The target is a HicB family protein from Frankiaceae, and the sequence used here may cover just one domain of it. The binding site combines a helical face, where hydrophobic and acidic side chains sit together, with a nearby strand and the loop leading into it.

Target sequence: MSASPGVAGTARLISMERAARLTAVVTHEGDWYVARALEVEVTSQGASVEESLANLREALELYFEDQPFPVTAADGPIVAPLDIRLSA

The binder is a 121-residue nanobody, numbered sequentially along its chain rather than by an antibody scheme.

Starting sequence: QVQLQESGGGLEQPGGSLRLSCATSGVGFTIQFKGWYRQAPGKQRELVATFFKSGRIKYADFVEGRFTISRDNAKNTVYLQMNGLRPEDTAVYYCHALVRSLETGRLYSYWGQGTQVTVSS

All structures and effects on binding described here are inferred by computation, not measured. Each mutant is made from the best design so far, called the baseline, and compared with it.

The first mutant combines F33W in CDR1 with Y108S in CDR3. The binder's Phe33 rests against Ala59, Leu62 and Tyr63 on the target helix, while its Tyr108 lies on the target's Thr43. Swapped into the baseline, the pair is predicted to impair binding. No reliable bound structure emerges. Tryptophan may crowd the helix, or serine may leave Thr43 uncovered, but the two effects cannot be separated.

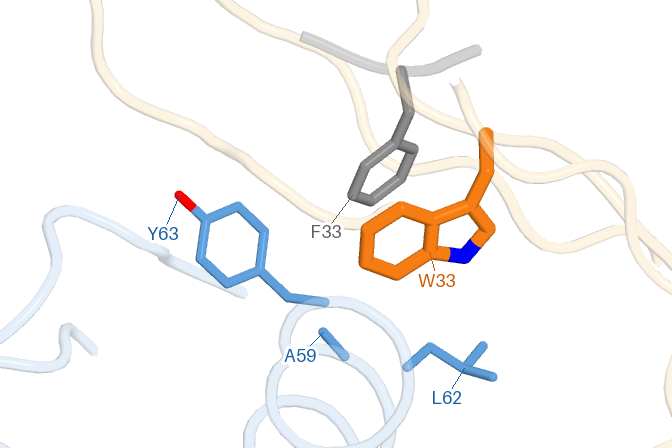
F33W beside the target's Ala59, Leu62 and Tyr63, with the old side chain in gray, the new one in orange and target residues in blue. Dashes in these pictures mark polar contacts in a single prediction; some don't hold up in repeat predictions, and the text doesn't count them.

Consider F52V, in CDR2, where the phenylalanine ring lies across the target's Leu62, Glu65 and Asp66. Relative to the baseline, the predicted affinity is lowered. The complex can no longer be modelled with confidence, perhaps because a short, branched valine cannot cover the same stretch of helix.

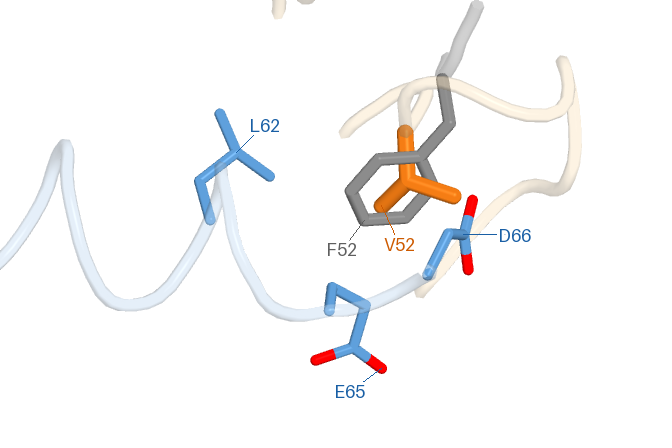
F52V with the target's Leu62, Glu65 and Asp66.

L107M changes a CDR3 residue with two jobs. Its backbone hydrogen bonds to the backbone of the target's Glu41 and Thr43, and its side chain nestles against Val42 and Tyr63. This mutant looks like a better binder in the predictions and becomes the baseline. Methionine keeps the same partners, so the contacts alone do not explain the gain. Its longer, flexible chain may settle more comfortably between strand and helix.

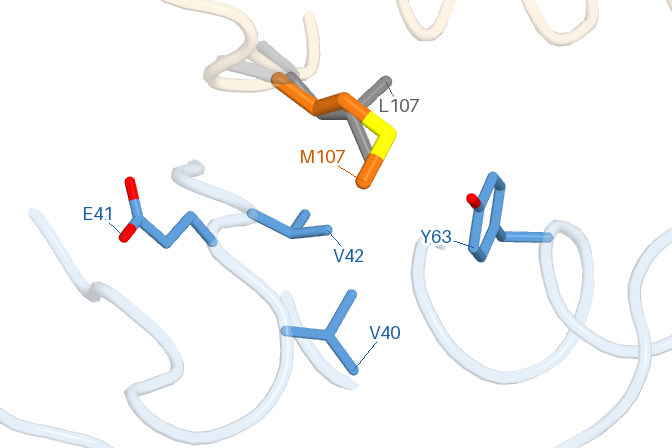
L107M among the target's Val40, Glu41, Val42 and Tyr63.

Next come F52L and K53E, side by side in CDR2. In this baseline, the binder's Phe52 contacts the target's Leu62 and Asp66, and its Lys53 only grazes Asp66. Adding both mutations should make binding much weaker. Leu52 touches Glu65 and Asp66 but misses Leu62, and Glu53 hydrogen bonds to the target's Gln67. The binder's Gln32 and Arg100 also let go of Tyr63. Either the lost ring or an extra negative charge near an acidic surface could be responsible.

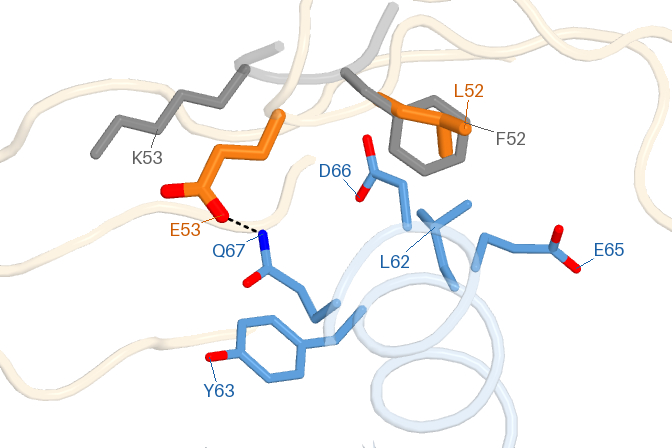
F52L and K53E near the target's Leu62, Glu65, Asp66 and Gln67.

K34M replaces a CDR1 lysine that has no lasting contact with the target. The change boosts predicted binding and joins L107M in the baseline. Met34 does not engage the target either, and the binder's His96 loses its contact with Ala59. The benefit is presumably indirect: an uncharged, hydrophobic side chain may pack better within the nanobody and steady the neighbouring Phe33.

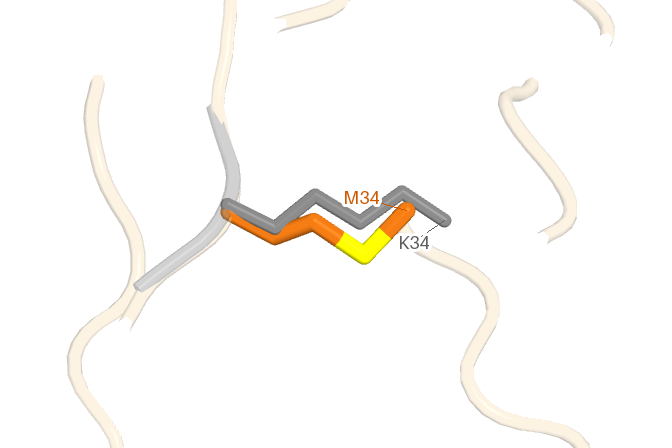
K34M, with no target residue near enough to be drawn.

Now take Q32V, at a CDR1 position that leans on the target's Tyr63. Computed affinity is neither clearly raised nor lowered, so the baseline stays. Valine still touches Tyr63, and the binder's Met107 picks up a contact with Glu41. However, its Ser54 loses a backbone hydrogen bond to Asp66, and its Arg100 loses the bond to Tyr63. These gains and losses may roughly cancel.

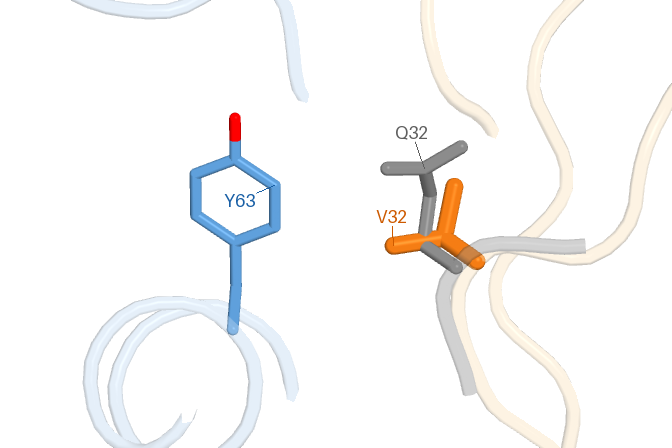
Q32V next to the target's Tyr63.

M107A trims the CDR3 methionine that pairs with the target's strand and contacts Val42 and Tyr63. The modelled mutant looks like a worse binder than the baseline. Alanine preserves the backbone bonds to Glu41 and Thr43 and still touches Val42, but it falls short of Tyr63. This suggests that the side chain's reach to the helix adds something beyond backbone pairing.

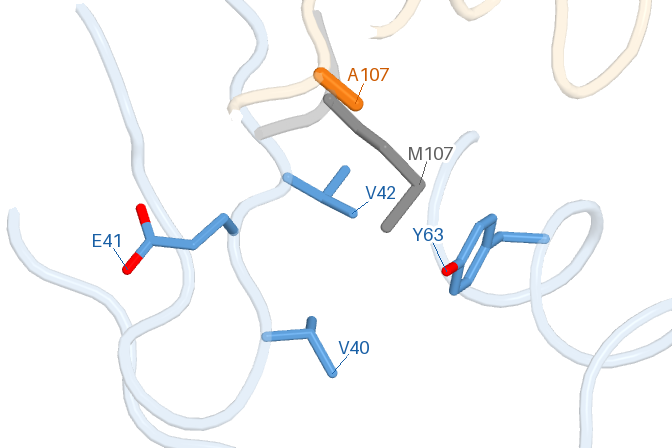
M107A with the target's Val40, Glu41, Val42 and Tyr63.

F52M puts a flexible chain in place of the CDR2 ring, here lying on the target's Leu62, Glu65 and Asp66. This should make binding much weaker. Methionine reaches the same residues, although the binder's Gln32 slips off Tyr63. The contacts say little about so large a drop, but a flat, rigid ring may fit this surface in a way that hydrophobicity alone cannot match.

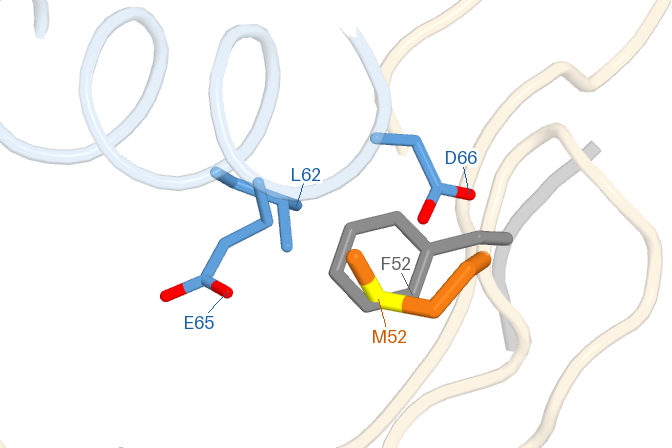
F52M against the target's Leu62, Glu65 and Asp66.

R56K exchanges one positive side chain for another in CDR2, where the arginine hydrogen bonds to the backbone of the target's Glu65. The swap does not appreciably alter predicted binding and is not kept. Lysine retains that bond and adds a salt bridge to Glu65. An exposed charge pair often gains little, since both partners already interact well with water.

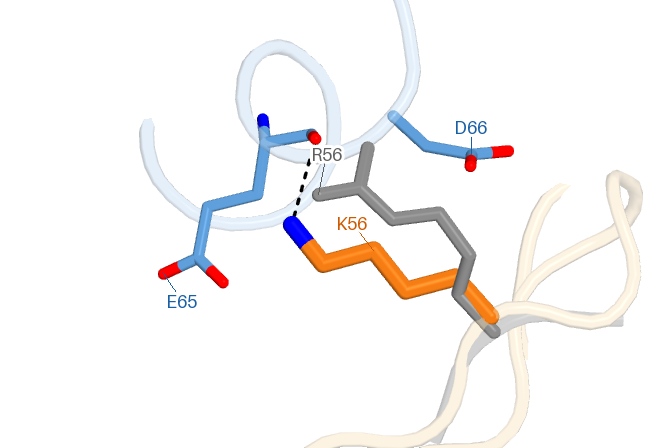
R56K near the target's Glu65 and Asp66.

Consider F33Y, which adds a hydroxyl to the CDR1 ring that sits on the target's Ala59, Leu62 and Tyr63. Relative to the baseline, predicted affinity falls sharply. Tyrosine keeps Leu62 and Tyr63 but loses Ala59, and Tyr37 in the binder's framework stops contacting Glu58. This hydrophobic patch seems to have little room for extra bulk, and burying a hydroxyl without a partner would add a further cost.

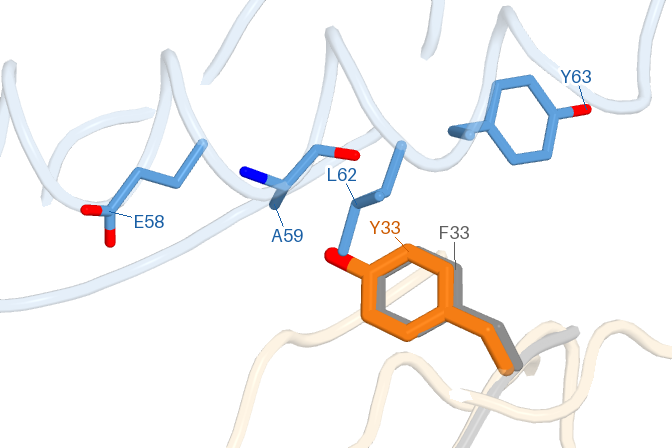
F33Y with the target's Glu58, Ala59, Leu62 and Tyr63.

L98Y and R106K arrive together in CDR3. The binder's Leu98 touches the target's Tyr63, while its Arg106 lies along Glu41 and forms a salt bridge with it. In the predictions, this mutant looks like a far worse binder, and no dependable complex is found. Tyrosine may be too large for the space beside Tyr63, or lysine may hold Glu41 less well than arginine does.

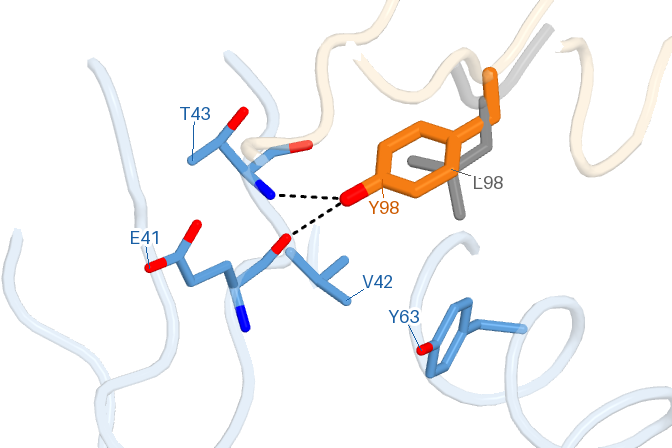
L98Y among the target's Glu41, Val42, Thr43 and Tyr63.

Another pairing is K53H in CDR2 with L98V in CDR3. The binder's Lys53 just brushes the target's Asp66, and its Leu98 rests on Tyr63. Together the mutations should weaken binding greatly. His53 remains marginal, whereas Val98 leaves Tyr63 and only skims Ala59. The binder's Gln32 also loses Tyr63, and its Ser54 loses the backbone bond to Asp66. Poorer packing at position 98 is a plausible cause, though L98V is not tested alone.

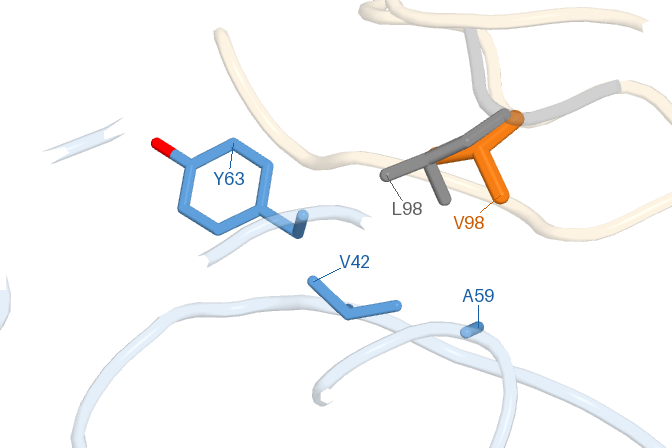
L98V with the target's Val42, Ala59 and Tyr63.

M107P places proline where the CDR3 methionine makes backbone bonds to the target's Glu41 and Thr43 and touches Val42 and Tyr63. The change severely impairs predicted binding. Proline contacts Glu41 and Val42 and keeps the Thr43 bond, but it has no amide hydrogen to donate, and the Glu41 bond disappears. It also misses Tyr63, while the binder's Gln32 and Arg106 lose packing against Tyr63 and Glu41, respectively. Strand pairing and side-chain reach probably both suffer.

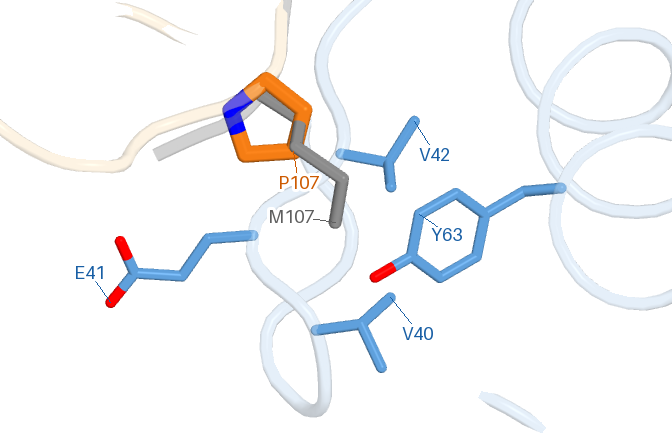
M107P beside the target's Val40, Glu41, Val42 and Tyr63.

Now take T30S in CDR1 with S109V in CDR3. The binder's Thr30 makes no consistent target contact, while its Ser109 bonds backbone to backbone with the target's Thr43 and touches Ser44. Computed affinity is raised, and both mutations enter the baseline. Ser30 stays clear of the target, and Val109 keeps the serine's contacts. Valine favors an extended backbone and may stabilize the pairing with the target's strand, but neither mutation can be credited individually.

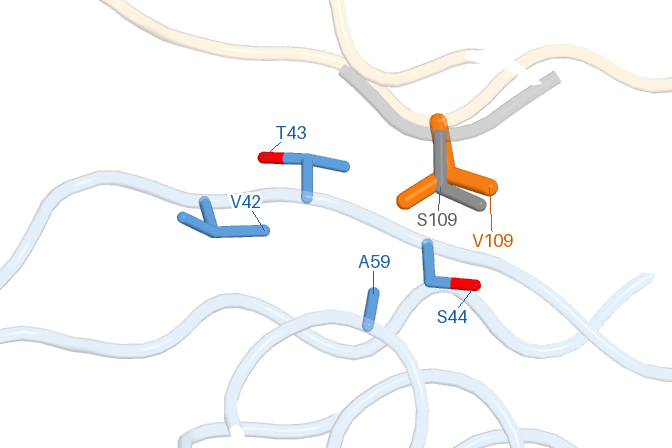
S109V with the target's Val42, Thr43, Ser44 and Ala59.

K53L removes the charge from the CDR2 residue that lightly touches the target's Asp66. The modelled mutant looks neither better nor worse than the baseline, which is retained. Leucine makes only glancing contact with Asp66 and Gln67. This position appears to lie at the rim of the interface, where a positive charge is dispensable.

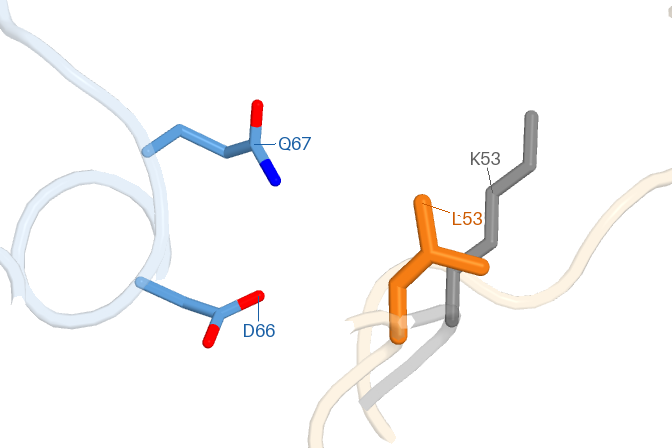
K53L near the target's Asp66 and Gln67.

S54H enlarges a CDR2 serine that hydrogen bonds to the target's Asp66 through both backbone and side chain. Adding it should make binding weaker. Histidine loses these bonds and merely brushes Asp66 and Gln67. The binder's Leu47 gains contact with Leu62 and its Arg56 forms a salt bridge to Glu65, but these apparently do not compensate. A small hydroxyl side chain probably lets the loop close around the aspartate.

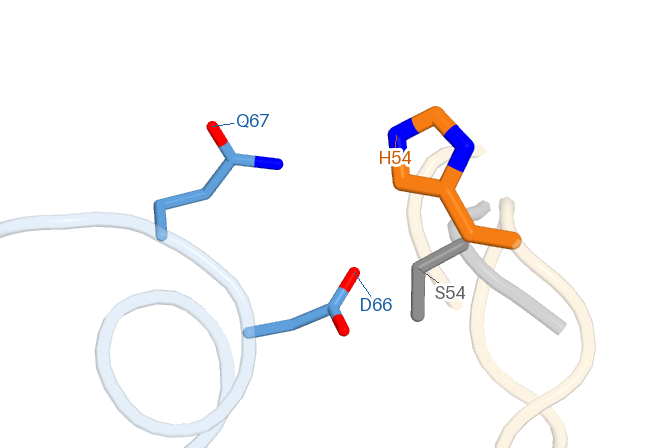
S54H next to the target's Asp66 and Gln67.

F52I substitutes a branched aliphatic side chain for the CDR2 ring that contacts the target's Leu62 and Asp66. Swapped into the baseline, it strongly impairs predicted binding. Isoleucine touches Glu65 and Asp66 but not Leu62. The binder's Ser54 gains packing on Asp66, while its Arg45 and Arg56 lose hydrogen bonds to Asn55 and Glu65, respectively. The ring may therefore help seat the binder along the whole helix.

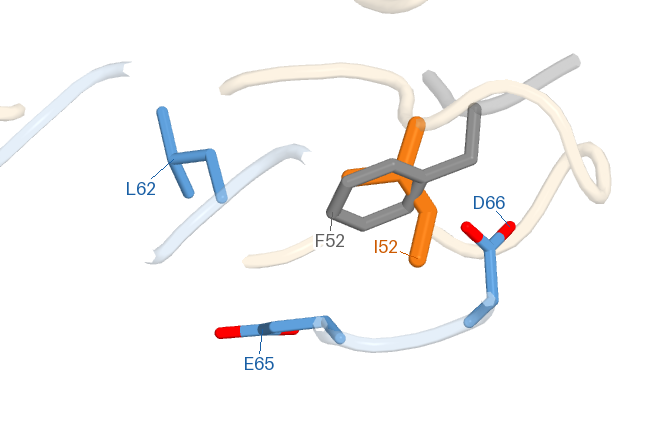
F52I with the target's Leu62, Glu65 and Asp66.

Consider F52S, which puts a small polar residue at the same spot over the target's Leu62 and Asp66. Predicted affinity is greatly lowered, and the mutant has no trustworthy bound structure. Serine offers almost none of the ring's nonpolar surface and would likely leave a gap.

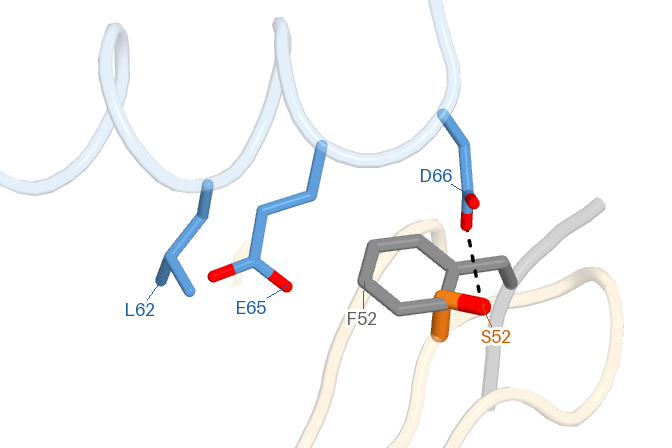
F52S beside the target's Leu62, Glu65 and Asp66.

F52W instead offers a larger aromatic group in place of the phenylalanine on the target's Leu62 and Asp66. In the predictions, it looks like a far worse binder than the baseline. Its placement on the target is too uncertain to assign contacts. Aromatic character is apparently not enough, and the position seems to need phenylalanine's particular size and shape.

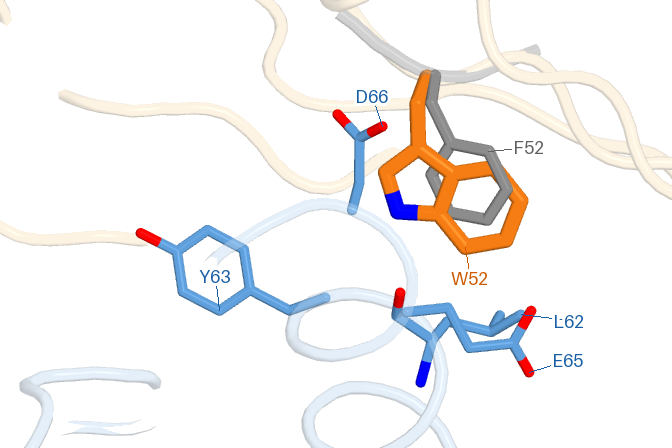
F52W laid onto the earlier design's pose, with the target's Leu62, Tyr63, Glu65 and Asp66.

The best design overall carries T30S, K34M, L107M and S109V. It is predicted to bind far better than the starting nanobody, and its interface is modelled with confidence.

Final sequence: QVQLQESGGGLEQPGGSLRLSCATSGVGFSIQFMGWYRQAPGKQRELVATFFKSGRIKYADFVEGRFTISRDNAKNTVYLQMNGLRPEDTAVYYCHALVRSLETGRMYVYWGQGTQVTVSS

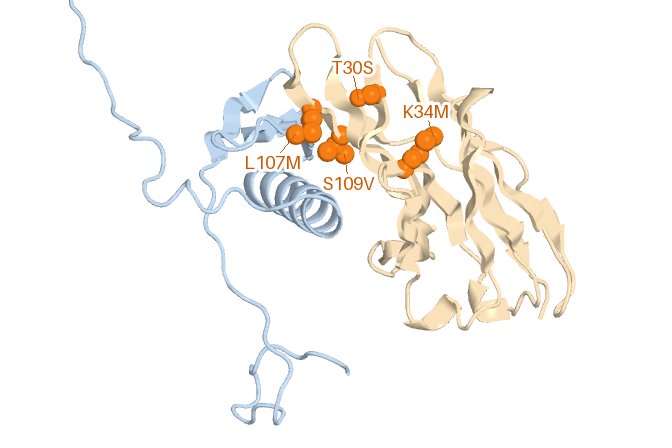
The final complex, with the target in pale blue, the binder in pale orange and side chains that differ from the start as orange spheres.

Against this target, the predictions favor closely fitted hydrophobic side chains on the helical patch of Ala59, Leu62 and Tyr63. That means phenylalanine at binder positions 33 and 52, and probably leucine at 98. Along the target's strand, they favor a CDR3 backbone that pairs with Glu41 and Thr43, with methionine at 107 reaching both Val42 and Tyr63. Valine at 109 is favored in combination with serine at 30, and methionine at 34 seems to help without touching the target.

Around this core, the target's acidic residues are met by polar partners. The binder's Ser54 holds Asp66, and its Arg45, Lys58 and Arg106 pair with Glu58, Glu65 and Glu41, respectively, although those salt bridges are not tested individually. Valine at 32, leucine at 53 and lysine at 56 are tolerated without predicted gain. The predictions argue against replacing Phe52, enlarging Phe33 or Ser54, shortening residue 107, or interrupting its backbone pairing with proline.